Minibinder design against a serine aminopeptidase S33 domain-containing protein

The target was the serine aminopeptidase S33 domain-containing protein from Leeuwenhoekiella.

Target sequence: MSQELKSTRFTGEIPHYKLFGRSWKASKQKAVVCIIHGFGEHIGRYAHVVDFLVQNGIGCYAIDLPGHGKSSGKRGVIRSFQDVILAVDYVYEKALKDNPNTPVFLYGHSMGGGIVLRYLLLTSIPPAGALVTSPWLRLVKNPNAIAIVLGRIALNFGFNPVRETKLDPKELSRDLETGKAYEADELVHHQACLRLYFDLSDNGTHLMHKEFDFRTPILLAHGTADQITQYDASAKLAEKHKAQIQFKSWPGLRHETHNELNKHEVLQVYTQWILDQVN

Starting binder sequence: NEEVREAFRIIKRFLEAFIEIAEEEYGGTPEFEVYEKRYDKLMKLIEEYMKRDGSFATFEDFYKRIIELVQ

Predicted starting complex, target first:
Amino acid sequence: MSQELKSTRFTGEIPHYKLFGRSWKASKQKAVVCIIHGFGEHIGRYAHVVDFLVQNGIGCYAIDLPGHGKSSGKRGVIRSFQDVILAVDYVYEKALKDNPNTPVFLYGHSMGGGIVLRYLLLTSIPPAGALVTSPWLRLVKNPNAIAIVLGRIALNFGFNPVRETKLDPKELSRDLETGKAYEADELVHHQACLRLYFDLSDNGTHLMHKEFDFRTPILLAHGTADQITQYDASAKLAEKHKAQIQFKSWPGLRHETHNELNKHEVLQVYTQWILDQVN
Amino acid sequence: NEEVREAFRIIKRFLEAFIEIAEEEYGGTPEFEVYEKRYDKLMKLIEEYMKRDGSFATFEDFYKRIIELVQ
Repeated sequence: MSQELKSTRFTGEIPHYKLFGRSWKASKQKAVVCIIHGFGEHIGRYAHVVDFLVQNGIGCYAIDLPGHGKSSGKRGVIRSFQDVILAVDYVYEKALKDNPNTPVFLYGHSMGGGIVLRYLLLTSIPPAGALVTSPWLRLVKNPNAIAIVLGRIALNFGFNPVRETKLDPKELSRDLETGKAYEADELVHHQACLRLYFDLSDNGTHLMHKEFDFRTPILLAHGTADQITQYDASAKLAEKHKAQIQFKSWPGLRHETHNELNKHEVLQVYTQWILDQVN
Repeated sequence: NEEVREAFRIIKRFLEAFIEIAEEEYGGTPEFEVYEKRYDKLMKLIEEYMKRDGSFATFEDFYKRIIELVQ
């Protein structure tokens, strides 16, 4: 029926950045979700996810993180991890303000998954729940020890060079059209400064090292064939926090479960989990 | 292990390059004095480990130490 959903554009102002955002209302809203995208991508890649959620009575908010998509900032550059935390805080507080009588959720993918998990420890107002997919807790492939030492030393001397990060687009999904669209997307970038890499990597290490009270129900989903972020790290995090984290294993799926061959089944599971939290 | 000894040499050469660049950009400023102190600590650690047996275990120990120092 709907080929294109109407959205409201907004600008999120945080220190040092102007963030491009969109929101979508659903008929008789049962819940609202804030979408936090992964490294190098942007909210435009979530159109089908938004369409699915809105058709099921779930309103959406999304922003392009600093240095991504249509948001300001040099591609792949942050000044500190606080920049991405403030971006999540902005969109979450906006969703709360705009929807005072509706449960608000967070939905983070990959890099955004790791950021959302950290944000749950920091926010003064816990969300109704969080959906976390393929989070950056630990990468499958890491720079060698020499490269890590050199990068840490460089940061210690105030050097924050931008490096090209290239992933194999086939690792995003078994659906080859996903990788093709990713490669053709002019708003996708492959650049990360050292600060971005180390802050996100250190965040993952922090989340894995200790037990935390995330203060909200979490659905943590991960494809078993993911060659970008470690499935085993997600399984371990979920096992450590069984009271709050429900773990969904996707046999054979790669990094972007929402873009997989069976994405309609995947999105049904995610949507139903959100609706179940609302009662 | 020659690969481990080469790793130390590579790290040392890069540290020498970093301090040269920092001196060129910040020489004579308070910022450079901070970088000089960091250079001295890091170089001392690198040279201490270069005197050891060059084993993989020695490099693993160095790695832990230097990561702690630069955080």

All structures and effects on binding described here were computed, and none was measured.

The first mutant, A7V, was predicted to weaken binding relative to the starting design, which served as the initial reference. Ala7, in the binder's first helix, had rested against Ile146 of the target. With valine there, the binder could not be placed reliably, so there were no new contacts to compare. Valine branches close to the backbone and suits a helix less well than alanine, and it may also have been too bulky for this spot.

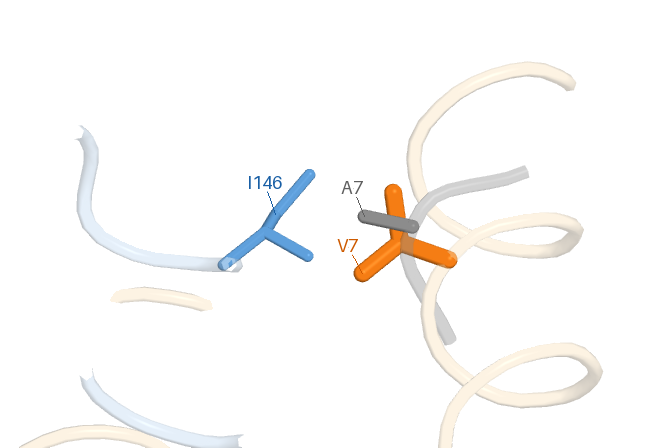
A7V is shown near target Ile146, with the old side chain in gray, the new one in orange and target residues in blue, as in all the close-ups. In every panel, a dashed line is a polar contact in that particular model; the text counts only contacts that most of the models share.

R38E was predicted to weaken binding greatly. Arg38, in the binder's second helix, had donated a hydrogen bond to the backbone of target Asn156, and the mutant had no dependable bound structure. Glutamate is shorter, carries the opposite charge and cannot donate to a backbone carbonyl, so loss of that bond was a plausible cause.

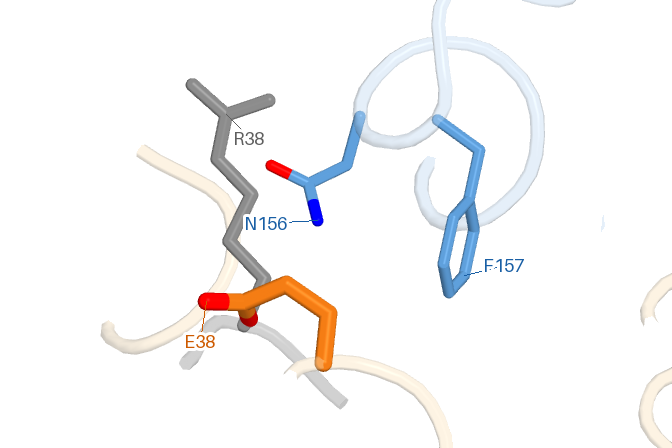
R38E is shown with target Asn156 and Phe157.

A large loss of predicted binding also followed I11W. Ile11, in the first helix, had sat against target Val149 and Leu150, an aliphatic side chain on an aliphatic surface. The mutant's position on the target was uncertain. Tryptophan kept the site hydrophobic, but its broad, rigid ring probably did not fit the space that isoleucine had filled.

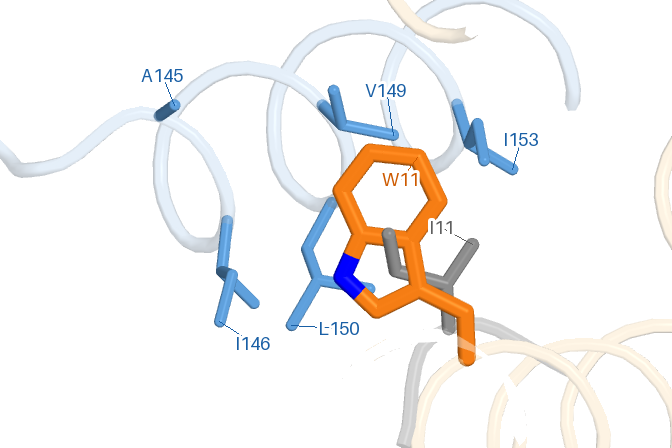
I11W, laid onto the earlier design's pose, is shown with target Ala145, Ile146, Val149, Leu150 and Ile153.

Y63W was predicted to weaken binding sharply. Tyr63, in the binder's third helix, had covered target Ala145, Ile148 and Val149, and no trustworthy arrangement of the complex emerged once it was replaced. Both residues are aromatic, which suggested that the size and shape of the ring mattered here.

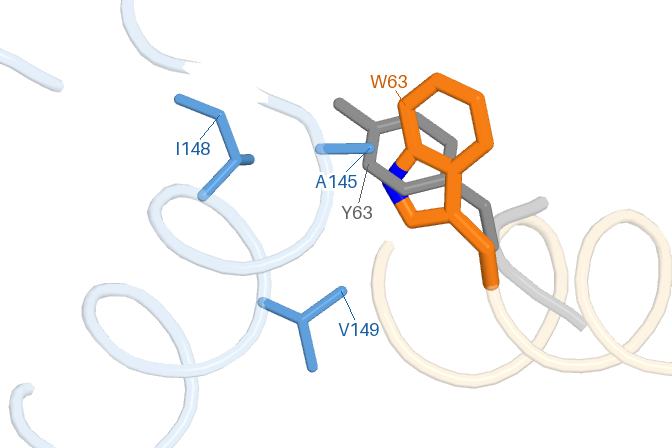
Y63W is shown with target Ala145, Ile148 and Val149.

With A7L, predicted binding was weaker than for the reference. As with valine, the binder could not be positioned with confidence, leaving the fate of the contact with target Ile146 unknown. Leucine is comfortable in helices, so poor helix formation could not explain both results. The simpler inference was that position 7 had little room for anything larger than alanine.

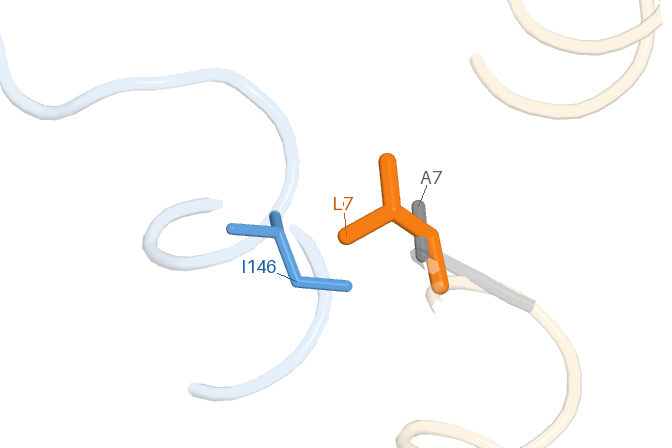
A7L is shown beside target Ile146.

E25R was predicted to strengthen binding. Glu25, in the first helix, had made no lasting contact with the target, whereas Arg25 reached Phe159 in a target loop. Arginine has a long aliphatic stem and a flat, positively charged end, both of which can lie favorably against an aromatic ring. The gain probably came from extending the interface in this way, although the charge reversal may also have contributed. This mutant became the reference.

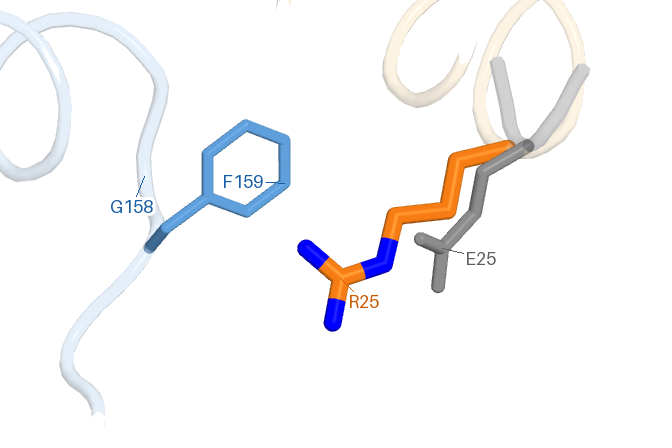
E25R is shown with target Gly158 and Phe159.

L42F left predicted binding essentially unchanged. Leu42, in the second helix, had touched only target Phe157, while Phe42 also reached Ile153 and Asn156. Elsewhere, binder Arg38 settled against Asn156, but the backbone hydrogen bond between binder Val70 and Asn156 disappeared. The gains and the loss may have offset each other, a reminder that a wider footprint need not improve a design. Leu42 was retained.

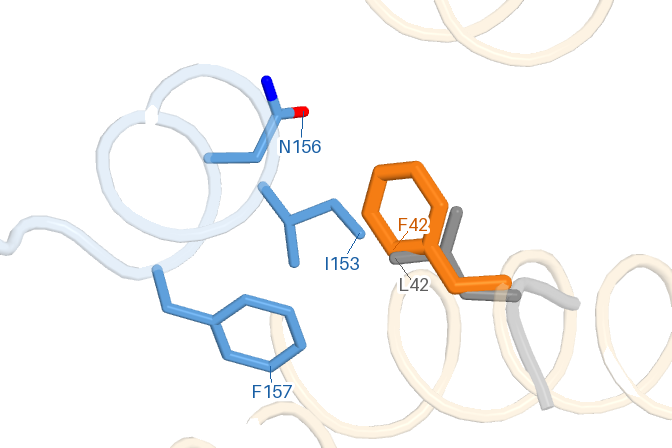
L42F is shown with target Ile153, Asn156 and Phe157.

Predicted binding strengthened with V70L. Val70, near the end of the third helix, had lain against target Arg152 and Asn156, with its backbone hydrogen-bonded to Asn156. Leu70 preserved all of this and also reached Ile153, while binder Tyr35 gained a contact with Asn156. The longer hydrophobic side chain appeared to fill space beside the target helix without disturbing the hydrogen bond. The edit was kept, and the reference now carried E25R+V70L.

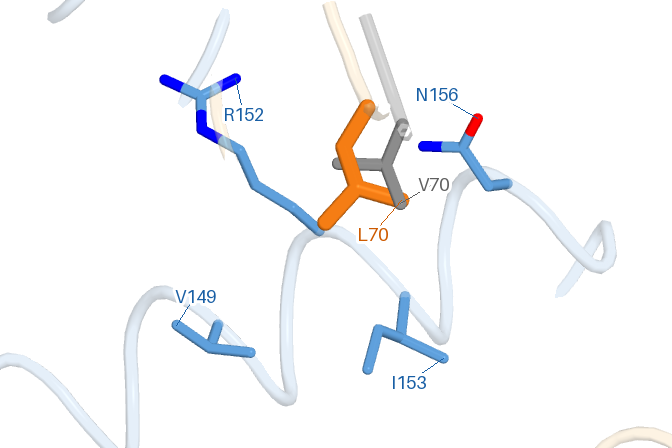
V70L is shown with target Val149, Arg152, Ile153 and Asn156.

I11E was predicted to weaken binding severely. The hydrophobic contact of Ile11 with target Val149 and Leu150 gave way to a complex that could not be modelled reliably. Burying a carboxylate against such residues would strip it of water without supplying a polar partner. Together with I11W, this suggested that position 11 needed a side chain that was both nonpolar and moderate in size.

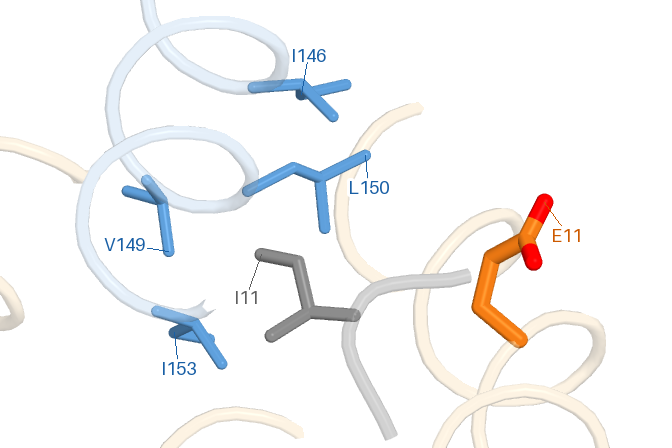
I11E, laid onto the earlier design's pose, is shown with target Ile146, Val149, Leu150 and Ile153.

The double mutant F18M+F59W was predicted to strengthen binding. In the first helix, Met18 touched the same target residues as Phe18 had, namely Ile153, Ala154, Phe157 and Phe159. In the third helix, Phe59 had touched only Ala145, whereas Trp59 spread to Ile146 as well. Binder Phe14, already on Leu150, additionally reached Ile153 and Ala154. The flexible methionine may have let Phe14 sit closer, and the larger ring at position 59 may have covered more hydrophobic surface. Because the edits came together, neither could be credited alone. Both entered the reference.

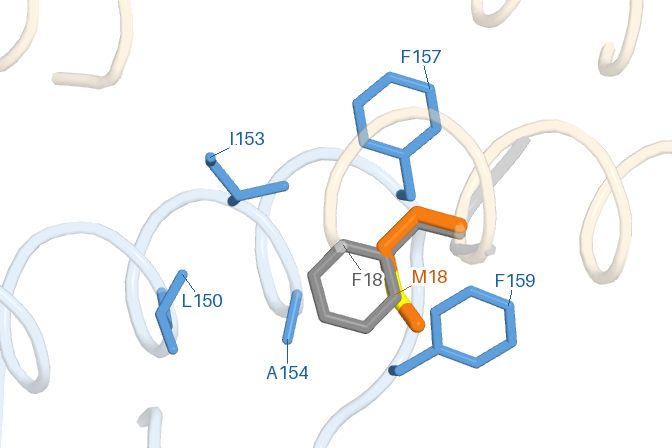
The F18M edit of the double mutant is shown with target Leu150, Ile153, Ala154, Phe157 and Phe159.

L70Q was predicted to weaken binding. Gln70 stayed against target Arg152 and Asn156 and formed a hydrogen bond to the backbone of Arg152, and binder Trp59 picked up Val149. However, leucine's contact with Ile153 was lost, as was the backbone hydrogen bond to Asn156. The new polar interaction apparently did not make up for them. Of the three residues tried at position 70, only leucine reached Ile153, and it stayed in the reference.

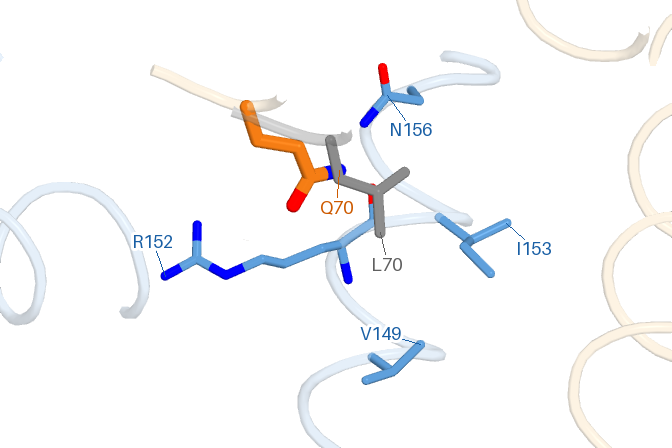
L70Q is shown with target Val149, Arg152, Ile153 and Asn156.

For F14L+R25N, the prediction was much weaker binding. Phe14, in the first helix, had spanned target Leu150, Ile153 and Ala154, but Leu14 held on to Leu150 alone. Asn25, much shorter than arginine, lost the contact with Phe159 and found no steady replacement. Each edit removed packing that had appeared with an earlier improvement, so both could have contributed, and this mutant could not separate their effects.

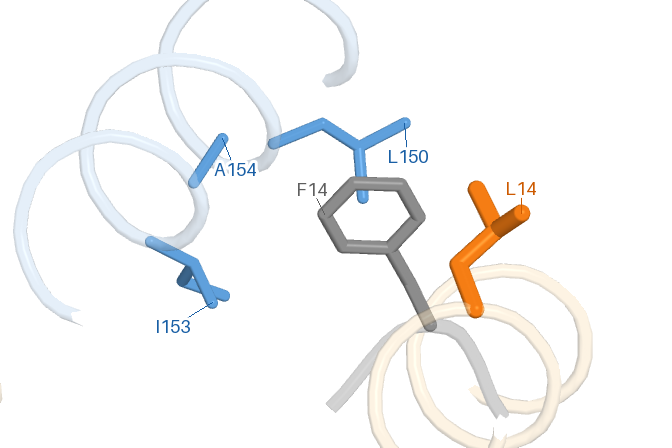
The F14L edit of the double mutant is shown with target Leu150, Ile153 and Ala154.

W59S was predicted to weaken binding by a wide margin. Trp59 had covered target Ala145 and Ile146, whereas the small, polar serine made no persistent contact. The rest of the interface shifted too. Binder Ile10 met Ile146, Leu15 met Ile153 and Tyr35 met Gly158, while Ala7 left Ile146 and Leu70 lost its backbone hydrogen bond to Asn156. These scattered changes suggested that a large ring at position 59 helped seat the whole binder, besides burying its own patch of the target.

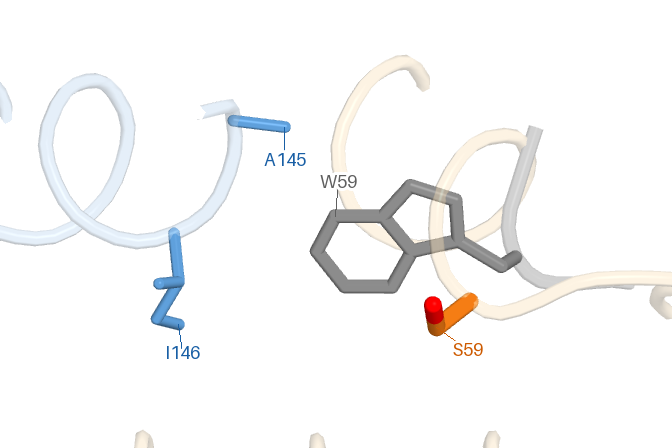
W59S is shown with target Ala145 and Ile146.

Y63H was predicted to weaken binding. Where Tyr63 had lain across target Ala145, Ile148 and Val149, His63 only grazed Ile148 and Val149. Histidine's smaller, more polar ring was probably a poor cover for this hydrophobic patch. Since the larger tryptophan had also fared worse, tyrosine appeared to be the closest match in size among the rings tried.

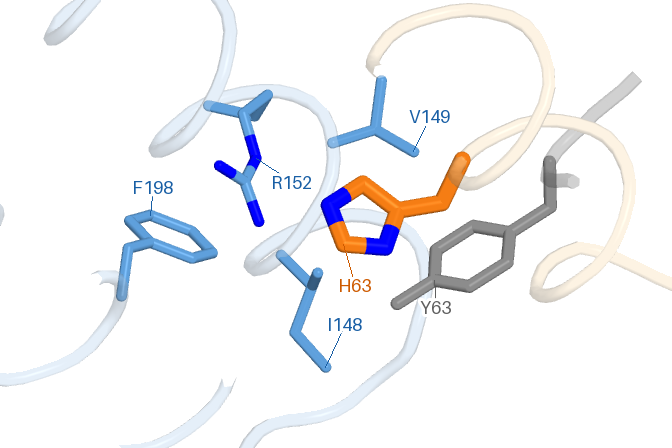
Y63H is shown with target Ile148, Val149, Arg152 and Phe198, with the old binder laid onto the new pose.

M18A made little difference to predicted binding. Met18 had touched target Ile153, Ala154, Phe157 and Phe159, while Ala18 kept only Phe157, and neighboring binder Ile19 moved into contact with that same ring. Ile19 may have compensated in part, but the contacts did not really explain why so much packing could be lost at so little cost. Position 18 seemed more tolerant than its footprint implied. The reference kept Met18.

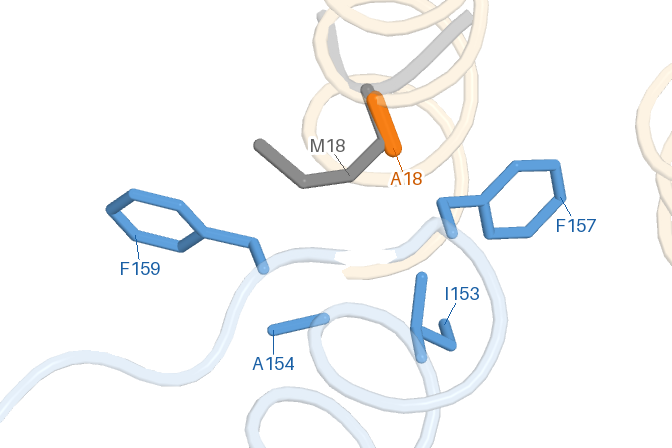
M18A is shown with target Ile153, Ala154, Phe157 and Phe159.

F14I was predicted to weaken binding. Like leucine before it, Ile14 kept target Leu150 but lost Ile153 and Ala154, and a new contact between binder Ile10 and Leu150 did not make good the loss. With Arg25 left in place, this mutant showed that replacing Phe14 was costly by itself. Both aliphatic substitutes seemed to lack the reach of the phenyl ring, so Phe14 stayed.

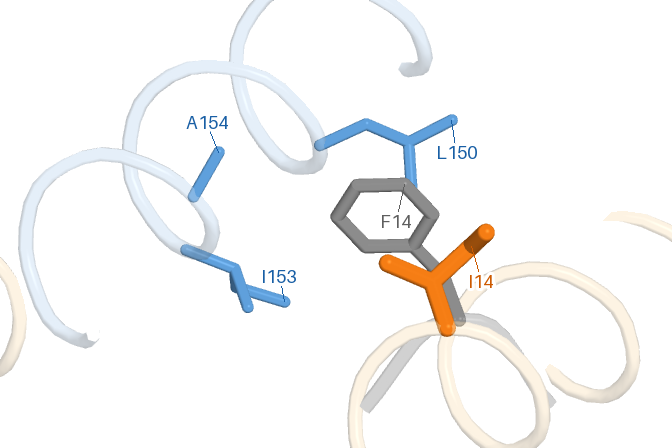
F14I is shown with target Leu150, Ile153 and Ala154.

The best design overall was F18M+E25R+F59W+V70L. It was predicted to bind far more strongly than the starting design, and its interface was modelled with confidence.

Final binder sequence: NEEVREAFRIIKRFLEAMIEIAEERYGGTPEFEVYEKRYDKLMKLIEEYMKRDGSFATWEDFYKRIIELLQ

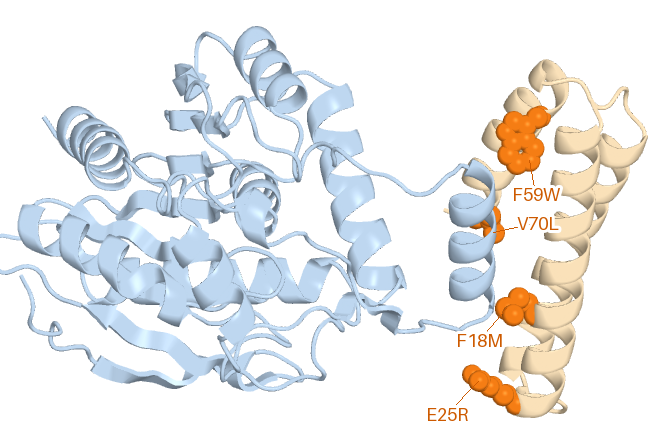
The whole final complex is shown with the target in pale blue, the binder in pale orange and the side chains that differ from the start as orange spheres.

Taken together, the predictions favored closely fitted, mostly hydrophobic coverage of the target's helical stretch from Ala145 to Phe157 and of Phe159 in the adjoining loop. Around target Ala145 to Val149, they favored a small alanine at binder position 7, a medium nonpolar isoleucine at 11, a large aromatic such as tryptophan at 59 and tyrosine at 63. Farther along, they favored phenylalanine at 14 to span target Leu150, Ile153 and Ala154, and leucine at 70 to reach Ile153 while keeping the backbone hydrogen bond to Asn156. Arginine was preferred at 38, where it bonded to the backbone of target Asn156, and at 25, where it met Phe159. Positions 18 and 42 were more forgiving, accepting methionine or alanine and leucine or phenylalanine, respectively. Binder Leu15, Ile21, Tyr35, Tyr39 and Ile66 also lined the interface but were never varied.

The predictions argued against added bulk at 7, 11 and 63, against glutamate at 11 and 38, and against smaller rings or aliphatic substitutes that left target surface uncovered at 63 and 14. They also disfavored trading hydrophobic packing for a polar side chain at 59 or 70, even where, as at 70, the trade brought a new hydrogen bond.